# Fitting a nanobody to an archaeal CN hydrolase domain-containing protein

How can a binder cover hydrophobic side chains while accommodating the charges beside them? This largely helical site on an archaeal CN hydrolase domain-containing protein poses that problem, mixing leucines, isoleucines and valines with lysines, glutamates and glycines.

Target sequence: MHLALGQVSTNLGNVGENLKSVEKAIEEAKNKSKEHIDLIAFPELFITGYNLRDNYNLVSELIPSGDIGQKGLLILAKKHDITILTGIVERSNKSLFNSAIMIGPEGYLGHCRKQYLPNFGPFEEKTYFGEGKGTNIFKTKFGNIGVQICYDLFFPDVSMELAQKGADIIINLAASPTTSRPLFHRVLPARAIETTCYYAFVNNVGTQGNLVFAGESCIYDPRGKVIAEIHKFEEGILTCKIPLGRVKKYRDARPVLRDSMNRD

Starting nanobody: EVQLVESGGGLVQPGGSLRLSCTTSTSLSSFFVMGWYRQAPGKQRELVASIYVFGVTEYADSMKGRFTISRDNARNTVFLEMNNLTTEDTAVYYCNALGQNLLSRNYNYWGQGTQVTVSS

Predicted complex (target, then binder):
């Protein structure tokens, strides 16, 4: 699997400019890799921006739909022959959700909702969003992908359920500020070890109102070793060949997942 | 203020051709998508063709092969080439542009329209 991570700053409420940033990131990833990129991932709520507060409703989309963000993602996925995973504000009935959507050249592939909404310090997500229920994996031609959103990282049952459902890589889409940076980078390798998965973290970078996002997007192997990283506070595109076939070897050598599932 | 000015409409015989132009007061790169819509008397306005900021074009099924949308970024102009016209193509044709920032109160722009009449 050839994965790219887009640590790109977002334009609050400017979906069209953010879609231009998606294309620029895809082009940069293709130039860096010189090989086909299967999937490019962008941070939590990247298409709309994170810190929108009362404006979330104005940028929300029905999923699946032909709304501007999804339409633009589909156009770019087809144009560049690439699958795109990104954060987006979802509307469903009268509720809004902090969601991640996957769109390939073949169309809509699925979405998932953030389960645990931070509502402390500068975070007020329970004011604007409903809670997601359960976990979803994305079965693709290039692998089984678990997706989770930012704060979900701190709830080990989320990651374990994704692994138990067959994920070989888990991708966390985040809007992690500078103040929580050390906690994320301590927990990420633990989750990779516990699930015996490759673990990718794609974070926002830059300032959005009173929030400063740290970046430092990275990929861990199933033993919790950093195999790729983007510097904090800098925009960047990371490309990495991830040998998902090696997951079986890691799991055979240290069968944490098997033993957790076979408990009596 | 963003302004869209259509031109090129008029009277044409069946089987004829017209080229509509839509000139904008700002760079075309400031829009996510531009398009042509038409409205015949007593009918709902319908999409004819779209061109996205990424250069991708889309057409209503009934327009495929007869109509072509294109742009000239240097002249801030979007074109609609209409060929093999029939009386059913008689309508007011509107230029539309959708801005990139959905939080803007004025993100959806329309021209005043140009009349196309197909008759012998």
């Amino acid at each position: 699997m050839h994965l790219a991570l887009g640590q790109v700053s977002t334009n609050l409420g400017n979906v069209g400019e953010n879609l231009k940033s998606v294309e620029k990131a895809i082009e940069e990833a293709k130039n860096k890799s010189k090989e086909h990129i299967d999937l490019i991932a962008f941070p939590e709520l990247f298409i709309t921006g994170y810190n929108l507060r009362d404006n979330y409703n104005l940028v929300s989309e029905l999923i699946p739909s032909g709304d501007i963000g999804q339409k633009g993602l589909l156009i770019l996925a087809k144009k560049h022959d690439i699958t795109i995973l990104t954060g987006i504000v979802e509307r469903s009935n009268k509720s809004l959700f902090n969601s991640a959507i996957m769109i390939g050249p073949e169309g809509y592939l699925g979405h998932c909702r953030k389960q645990y909404l931070p509502n402390f310090g500068p975070f007020e997500e329970k004011t604007y969003f409903g809670e997601g229920k359960g976990t979803n994996i994305f079965k693709t031609k290039f692998g089984n992908i678990g997706v989770q959103i930012c704060y979900d990282l701190f709830f080990p049952d989320v990651s374990m359920e994704l692994a138990q459902k067959g994920a070989d890589i888990i991708i966390n889409l985040a809007a992690s500020p500078t103040t929580s940076r050390p906690l994320f980078h301590r927990v990420l390798p633990a989750r990779a070890i516990e699930t015996t998965c490759y673990y990718a973290f794609v974070n926002n970078v830059g300032t959005q109102g009173n929030l400063v996002f740290a970046g430092e997007s990275c990929i861990y192997d199933p033993r919790g070793k950093v195999i790729a990283e983007i510097h904090k506070f800098e925009e960047g595109i990371l490309t990495c060949k991830i040998p998902l076939g090696r997951v079986k070897k890691y799991r055979d050598a240290r069968p944490v997942l098997r033993d957790s599932m076979n408990r009596d | 203020e963003v302004q869209l000015v259509e031109s090129g409409g008029g009277l044409v015989q069946p089987g004829g051709s017209l080229r509509l132009s839509c000139t904008t007061s700002t760079s075309l790169s400031s829009f996510f998508v531009m398009g042509w819509y038409r409205q015949a008397p007593g009918k709902q306005r319908e999409l004819v063709a779209s061109i996205y900021v990424f250069g991708v074009t889309e057409y209503a099924d009934s327009m495929k092969g007869r109509f072509t949308i294109s742009r000239d970024n240097a002249r801030n102009t979007v074109f609609l080439e209409m060929n093999n016209l029939t009386t059913e193509d008689t309508a007011v044709y509107y230029c539309n542009a959708l801005g990139q920032n959905l939080l803007s109160r004025n993100y959806n722009y329309w021209g005043q329209g140009t009349q196309v009449t197909v008759s012998s």

Numbering is sequential along each chain and follows no antibody scheme. Structures and outcomes are computed rather than measured, with each effect drawn from a comparison of predicted interfaces.

At the start, the binder's CDR1 and CDR2 loops meet the target helices bearing L19, K20, K71 and I75, while CDR3 runs along target G13 to E17. Each mutant is built on the running best, initially this nanobody, and compared with it.

## Mutant 1: S29->W

What happens when a small CDR1 serine becomes tryptophan?

Result: The change is predicted to impair binding severely and is dropped. Binder S29 makes a backbone hydrogen bond with target K20, whereas the mutant cannot be placed reliably. The indole ring may be too bulky for this close approach.

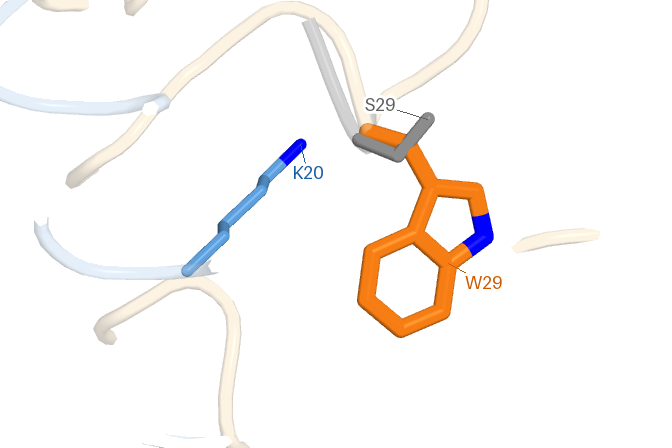
S29->W is laid onto the earlier pose beside target K20, with the old side chain gray, the new one orange and the target blue. Dashes in these pictures mark polar contacts in a single prediction; only those that persist from model to model count as bonds in the text.

## Mutant 2: F54->W/L103->Y

How do larger aromatic side chains fare in CDR2 and CDR3?

Result: Together they are predicted to impair binding greatly, and neither is kept. Binder F54 rests against target L19, K20 and L76 and makes a backbone hydrogen bond with K79. Binder L103 meets target G13, N55 and L58. No dependable complex emerges for the mutant. Crowding is plausible, but either change could be responsible.

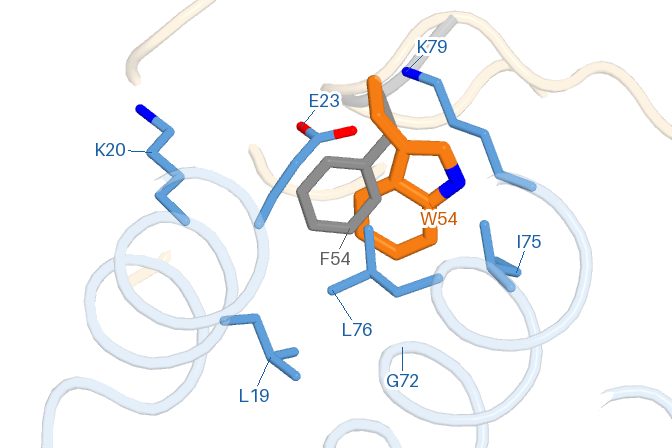
F54->W is overlaid on the earlier pose among target residues including L19, K20, L76 and K79.

## Mutant 3: G99->L/S104->E

What follows from adding a leucine and a negative charge to CDR3?

Result: Predicted binding is essentially unchanged, so the running best stands. Neither original residue touches the target consistently. Binder L99 only grazes target I68, and binder E104 finds no lasting partner, which probably explains the indifference.

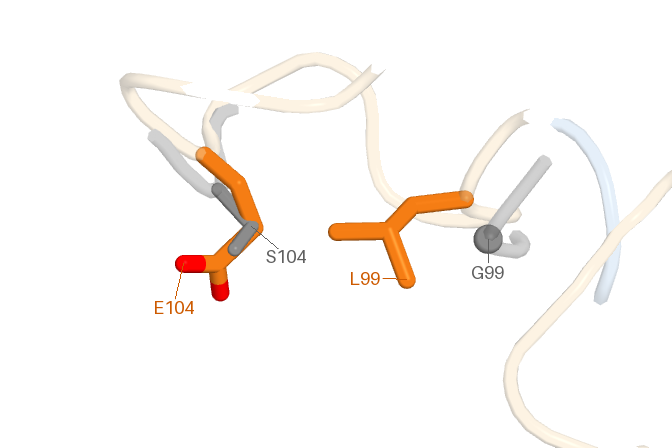
G99->L/S104->E is shown with no target residue near enough to draw.

## Mutant 4: N101->H

Does histidine suit this CDR3 position?

Result: Histidine is predicted to impair binding, and asparagine stays. Binder N101 lies against N14 in a target loop, while the mutant's placement is uncertain. A compact amide may fit that loop better than an imidazole ring.

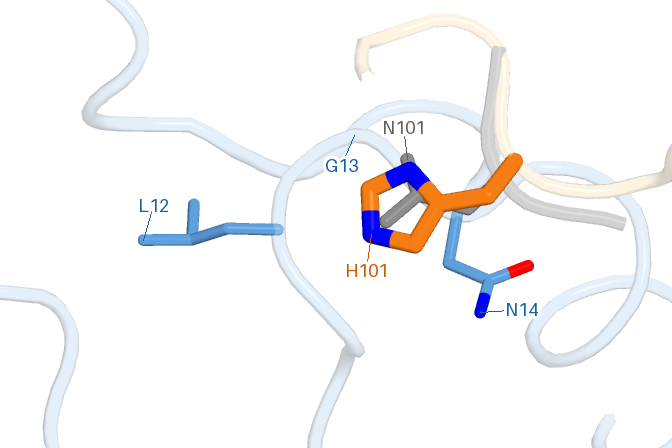
N101->H appears beside target L12, G13 and N14.

## Mutant 5: L103->Q

What is the effect of exchanging a CDR3 leucine for glutamine?

Result: The exchange is predicted to impair binding sharply and is discarded. Binder L103 covers target G13, N55 and L58; with glutamine, no trustworthy arrangement is found. A likely reason is that burying an amide costs hydrogen bonds to water, a price leucine does not pay.

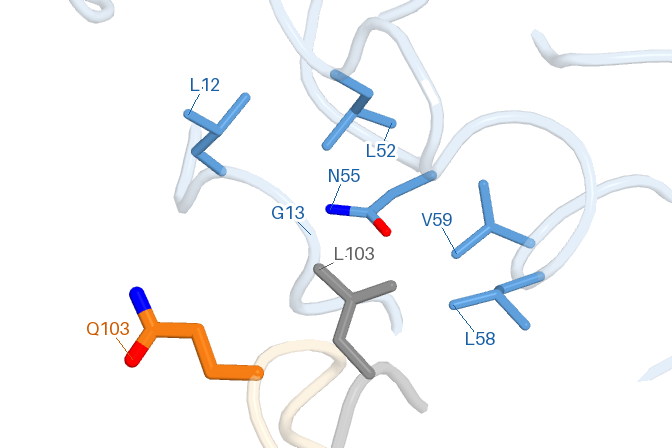
L103->Q is shown with target residues including G13, N55, L58 and V59.

## Mutant 6: F32->Y/L102->F

How does the interface respond to a hydroxyl in CDR1 and a ring in CDR3?

Result: This pair is predicted to impair binding heavily, leaving the running best in place. Binder F32 contacts target L19, I68 and G72. Binder L102 touches target V15 and I68 and shares a main-chain hydrogen bond with G13. The mutant has no clear bound position. A buried hydroxyl or an oversized ring could be the cause.

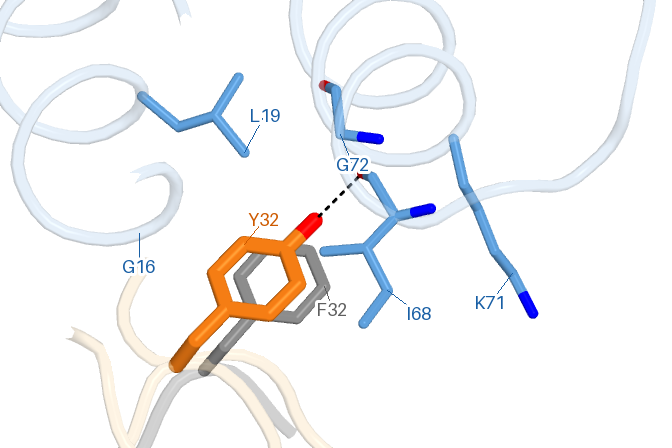
F32->Y is drawn with target G16, L19, I68, K71 and G72.

## Mutant 7: V53->I

Does one extra carbon in CDR2 matter?

Result: Isoleucine is predicted to improve binding and enters the running best. Like valine, binder I53 leans on target K20, and neighbouring binder F54 now also reaches target I75. Lysine has a hydrocarbon stem beneath its charge, and the larger side chain may cover it better while settling the loop.

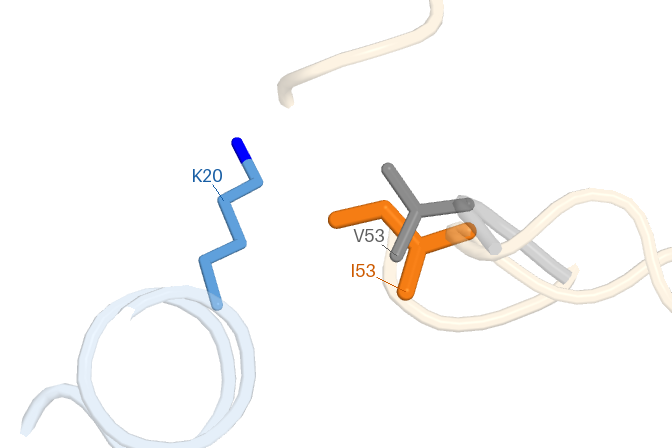
V53->I is shown next to target K20.

## Mutant 8: V56->M

What does flexible methionine do in place of a CDR2 valine?

Result: Binding is predicted to stay about level, so valine remains. Either side chain contacts target I75. Methionine's extra length finds no new partner and apparently adds little.

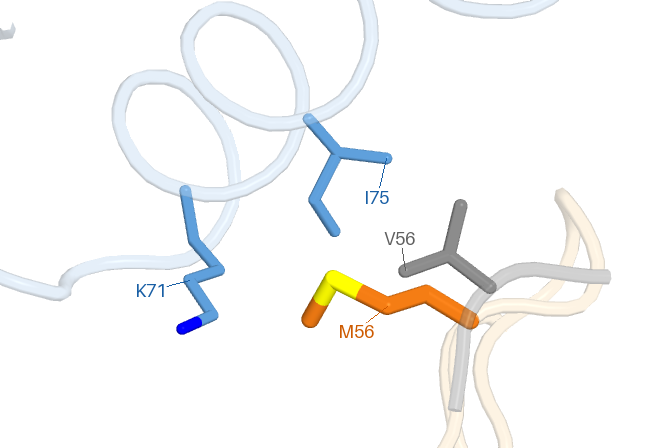
V56->M appears with target K71 and I75.

## Mutant 9: L103->Q

How does this CDR3 glutamine fare with binder I53 present?

Result: Again it is predicted to impair binding severely, and leucine is retained. Leucine's fit against target G13, N55 and L58 gives way to an unresolved complex. The repeat supports a preference for a nonpolar side chain here.

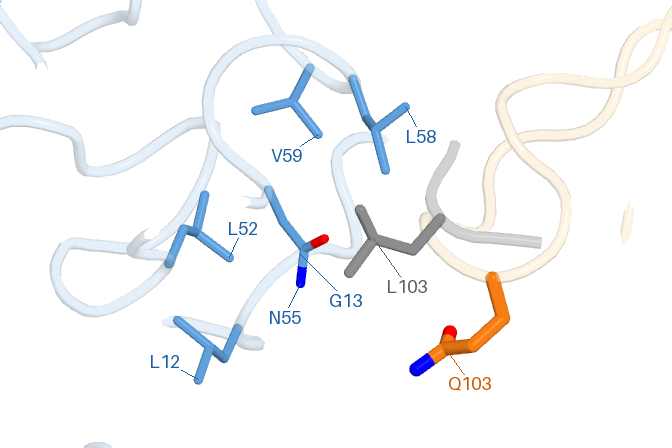
L103->Q is seen among target L12, G13, L52, N55, L58 and V59.

## Mutant 10: Y52->E/L103->S

What comes of placing glutamate in CDR2 and serine in CDR3?

Result: The combination is predicted to impair binding greatly and is set aside. Binder Y52 lies against target K71 and I75, and binder L103 against target G13, N55 and L58. The mutant cannot be positioned with confidence. Glutamate could in principle pair with lysine, but both changes remove nonpolar surface, which may matter more. Their separate effects are unknown.

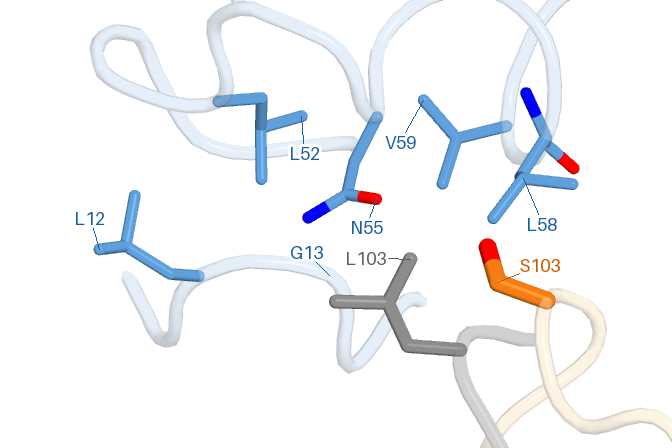
L103->S is superimposed on the earlier pose near target G13, N55, L58 and V59.

## Mutant 11: F32->T/F54->T

What if phenylalanines in CDR1 and CDR2 both become threonine?

Result: Replacing both is predicted to impair binding drastically, so the rings stay. In the running best, binder F32 meets target L19, I68, K71 and G72, while binder F54 spans target L19, K20, E23, I75 and L76. The mutant lacks a reliable placement. Threonine is probably too short to bridge these helices, though neither change is tested alone.

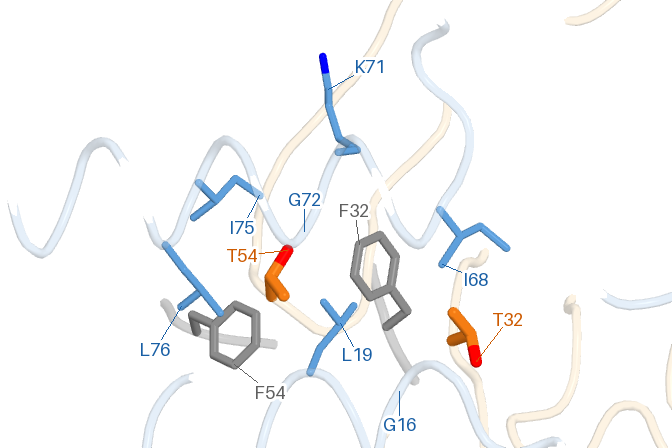
F32->T/F54->T is shown with target residues including L19, I68, I75 and L76.

## Mutant 12: L98->R

What does a positive charge near the base of CDR3 do?

Result: Arginine is predicted to improve binding and joins I53 in the running best. Binder L98 has no lasting target contact, but R98 forms a salt bridge with target D67 and rests against I68. Its long stem and charged tip seem suited to a hydrophobic residue beside an acidic one.

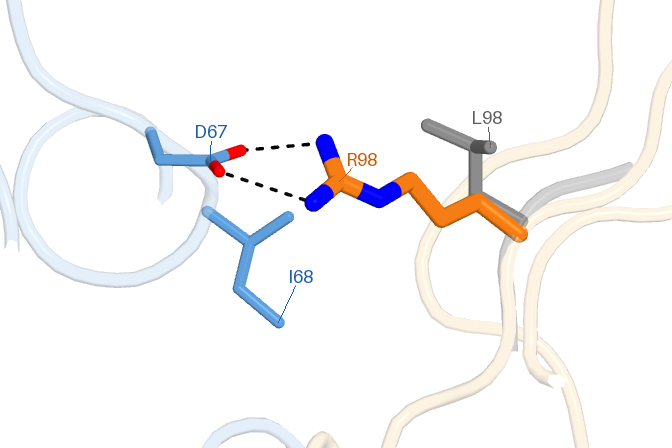
L98->R appears beside target D67 and I68.

## Mutant 13: E58->Y

How does tyrosine compare with glutamate in CDR2?

Result: Tyrosine is predicted to impair binding strongly and is not adopted. Binder E58 forms a salt bridge with target K71, and the mutant's bound arrangement is uncertain. Losing the charge pair is a likely cause, although added bulk could contribute.

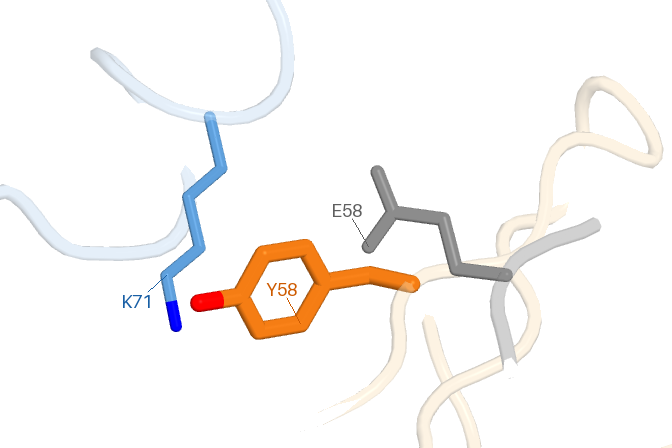
E58->Y is drawn beside target K71.

## Mutant 14: V56->I/L102->F

What happens when hydrophobic side chains grow in both CDR2 and CDR3?

Result: These changes are predicted to impair binding severely, and both are dropped. Binder V56 touches target I75. Binder L102 meets target V15, V59 and I68, with a main-chain hydrogen bond to G13. No convincing complex replaces those contacts. L102->F also occurs in mutant 6, casting suspicion on the ring without isolating it.

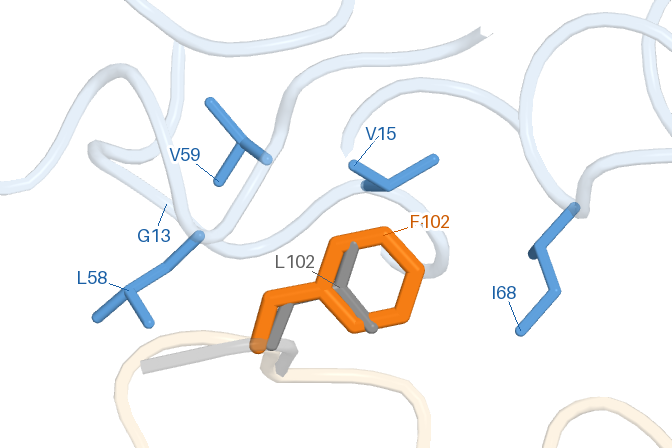
L102->F is shown among target G13, V15, L58, V59 and I68.

## Mutant 15: S29->K/E58->Q

What follows from a lysine in CDR1 and a neutral amide in CDR2?

Result: Jointly they are predicted to impair binding greatly, so the running best holds. Binder K29 preserves the backbone hydrogen bond with target K20, but binder Q58 only brushes target K71, without the salt bridge. Binder R98 also loses target D67 and I68. Alongside mutant 13, this suggests that the charge at position 58 matters, although K29 may share responsibility.

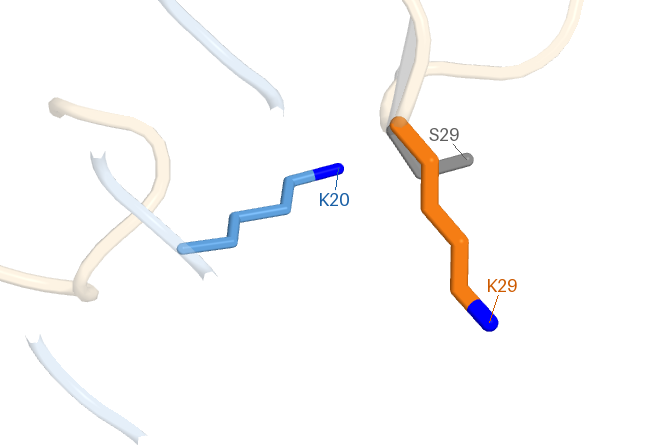
S29->K appears next to target K20.

## Mutant 16: Q100->L/L102->P

How does CDR3 respond to a leucine and a proline at these positions?

Result: The pair is predicted to improve binding and is carried forward. Binder Q100 contacts target G16 and hydrogen-bonds to the backbone of V15, G16 and E17. Binder L100 keeps only the G16 bond but lies against target G16, E17 and K20. Binder P102 retains target V15 and V59 while giving up I68 and the G13 hydrogen bond.

Elsewhere, binder L103 gains target V59, and binder R98 loses target D67 and I68. New nonpolar contact and a stiffer loop may outweigh the losses, but the contacts alone do not explain the gain, and neither change earns separate credit.

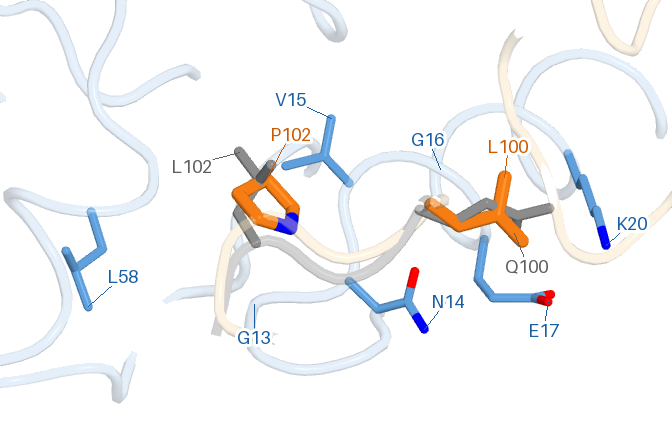
Q100->L/L102->P is shown with target G13 through E17, K20 and L58.

## The overall best: V53->I/L98->R/Q100->L/L102->P

Final sequence: EVQLVESGGGLVQPGGSLRLSCTTSTSLSSFFVMGWYRQAPGKQRELVASIYIFGVTEYADSMKGRFTISRDNARNTVFLEMNNLTTEDTAVYYCNARGLNPLSRNYNYWGQGTQVTVSS

Together these changes are predicted to improve binding greatly over the start, and the interface is modelled with confidence. Binder R98 remains, although its salt bridge does not.

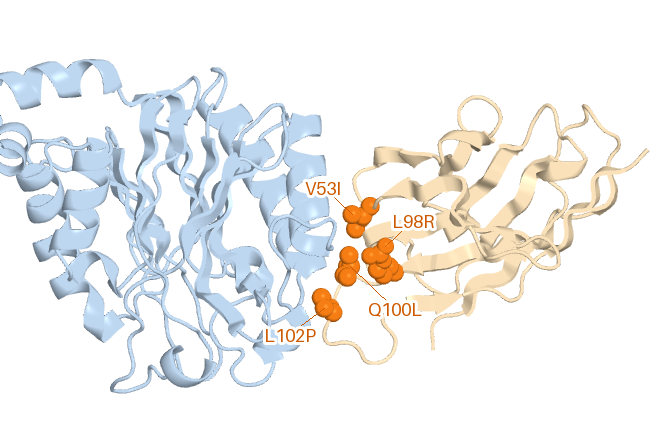
The whole final complex shows the target in pale blue, the binder in pale orange and the changed side chains as orange spheres.

## What this target wants from a binder

The predictions favor a hydrophobic core of binder F32 and F54 across target L19, I68, I75 and L76, with binder Y52 and V56 adjoining target I75. They favor isoleucine at binder position 53 against target K20, and a negative charge at binder position 58 opposite target K71.

In CDR3, they favor L100 and P102 as a pair, a compact N101 and a nonpolar L103. Arginine at position 98 helps when introduced, but its final contribution is unclear.

On the binder, they argue against tryptophan at 29, tyrosine at 58, histidine at 101 and glutamine at 103. Paired changes that enlarge or shrink the core phenylalanines, or put phenylalanine at 102, also fare poorly, though the individual causes remain unresolved.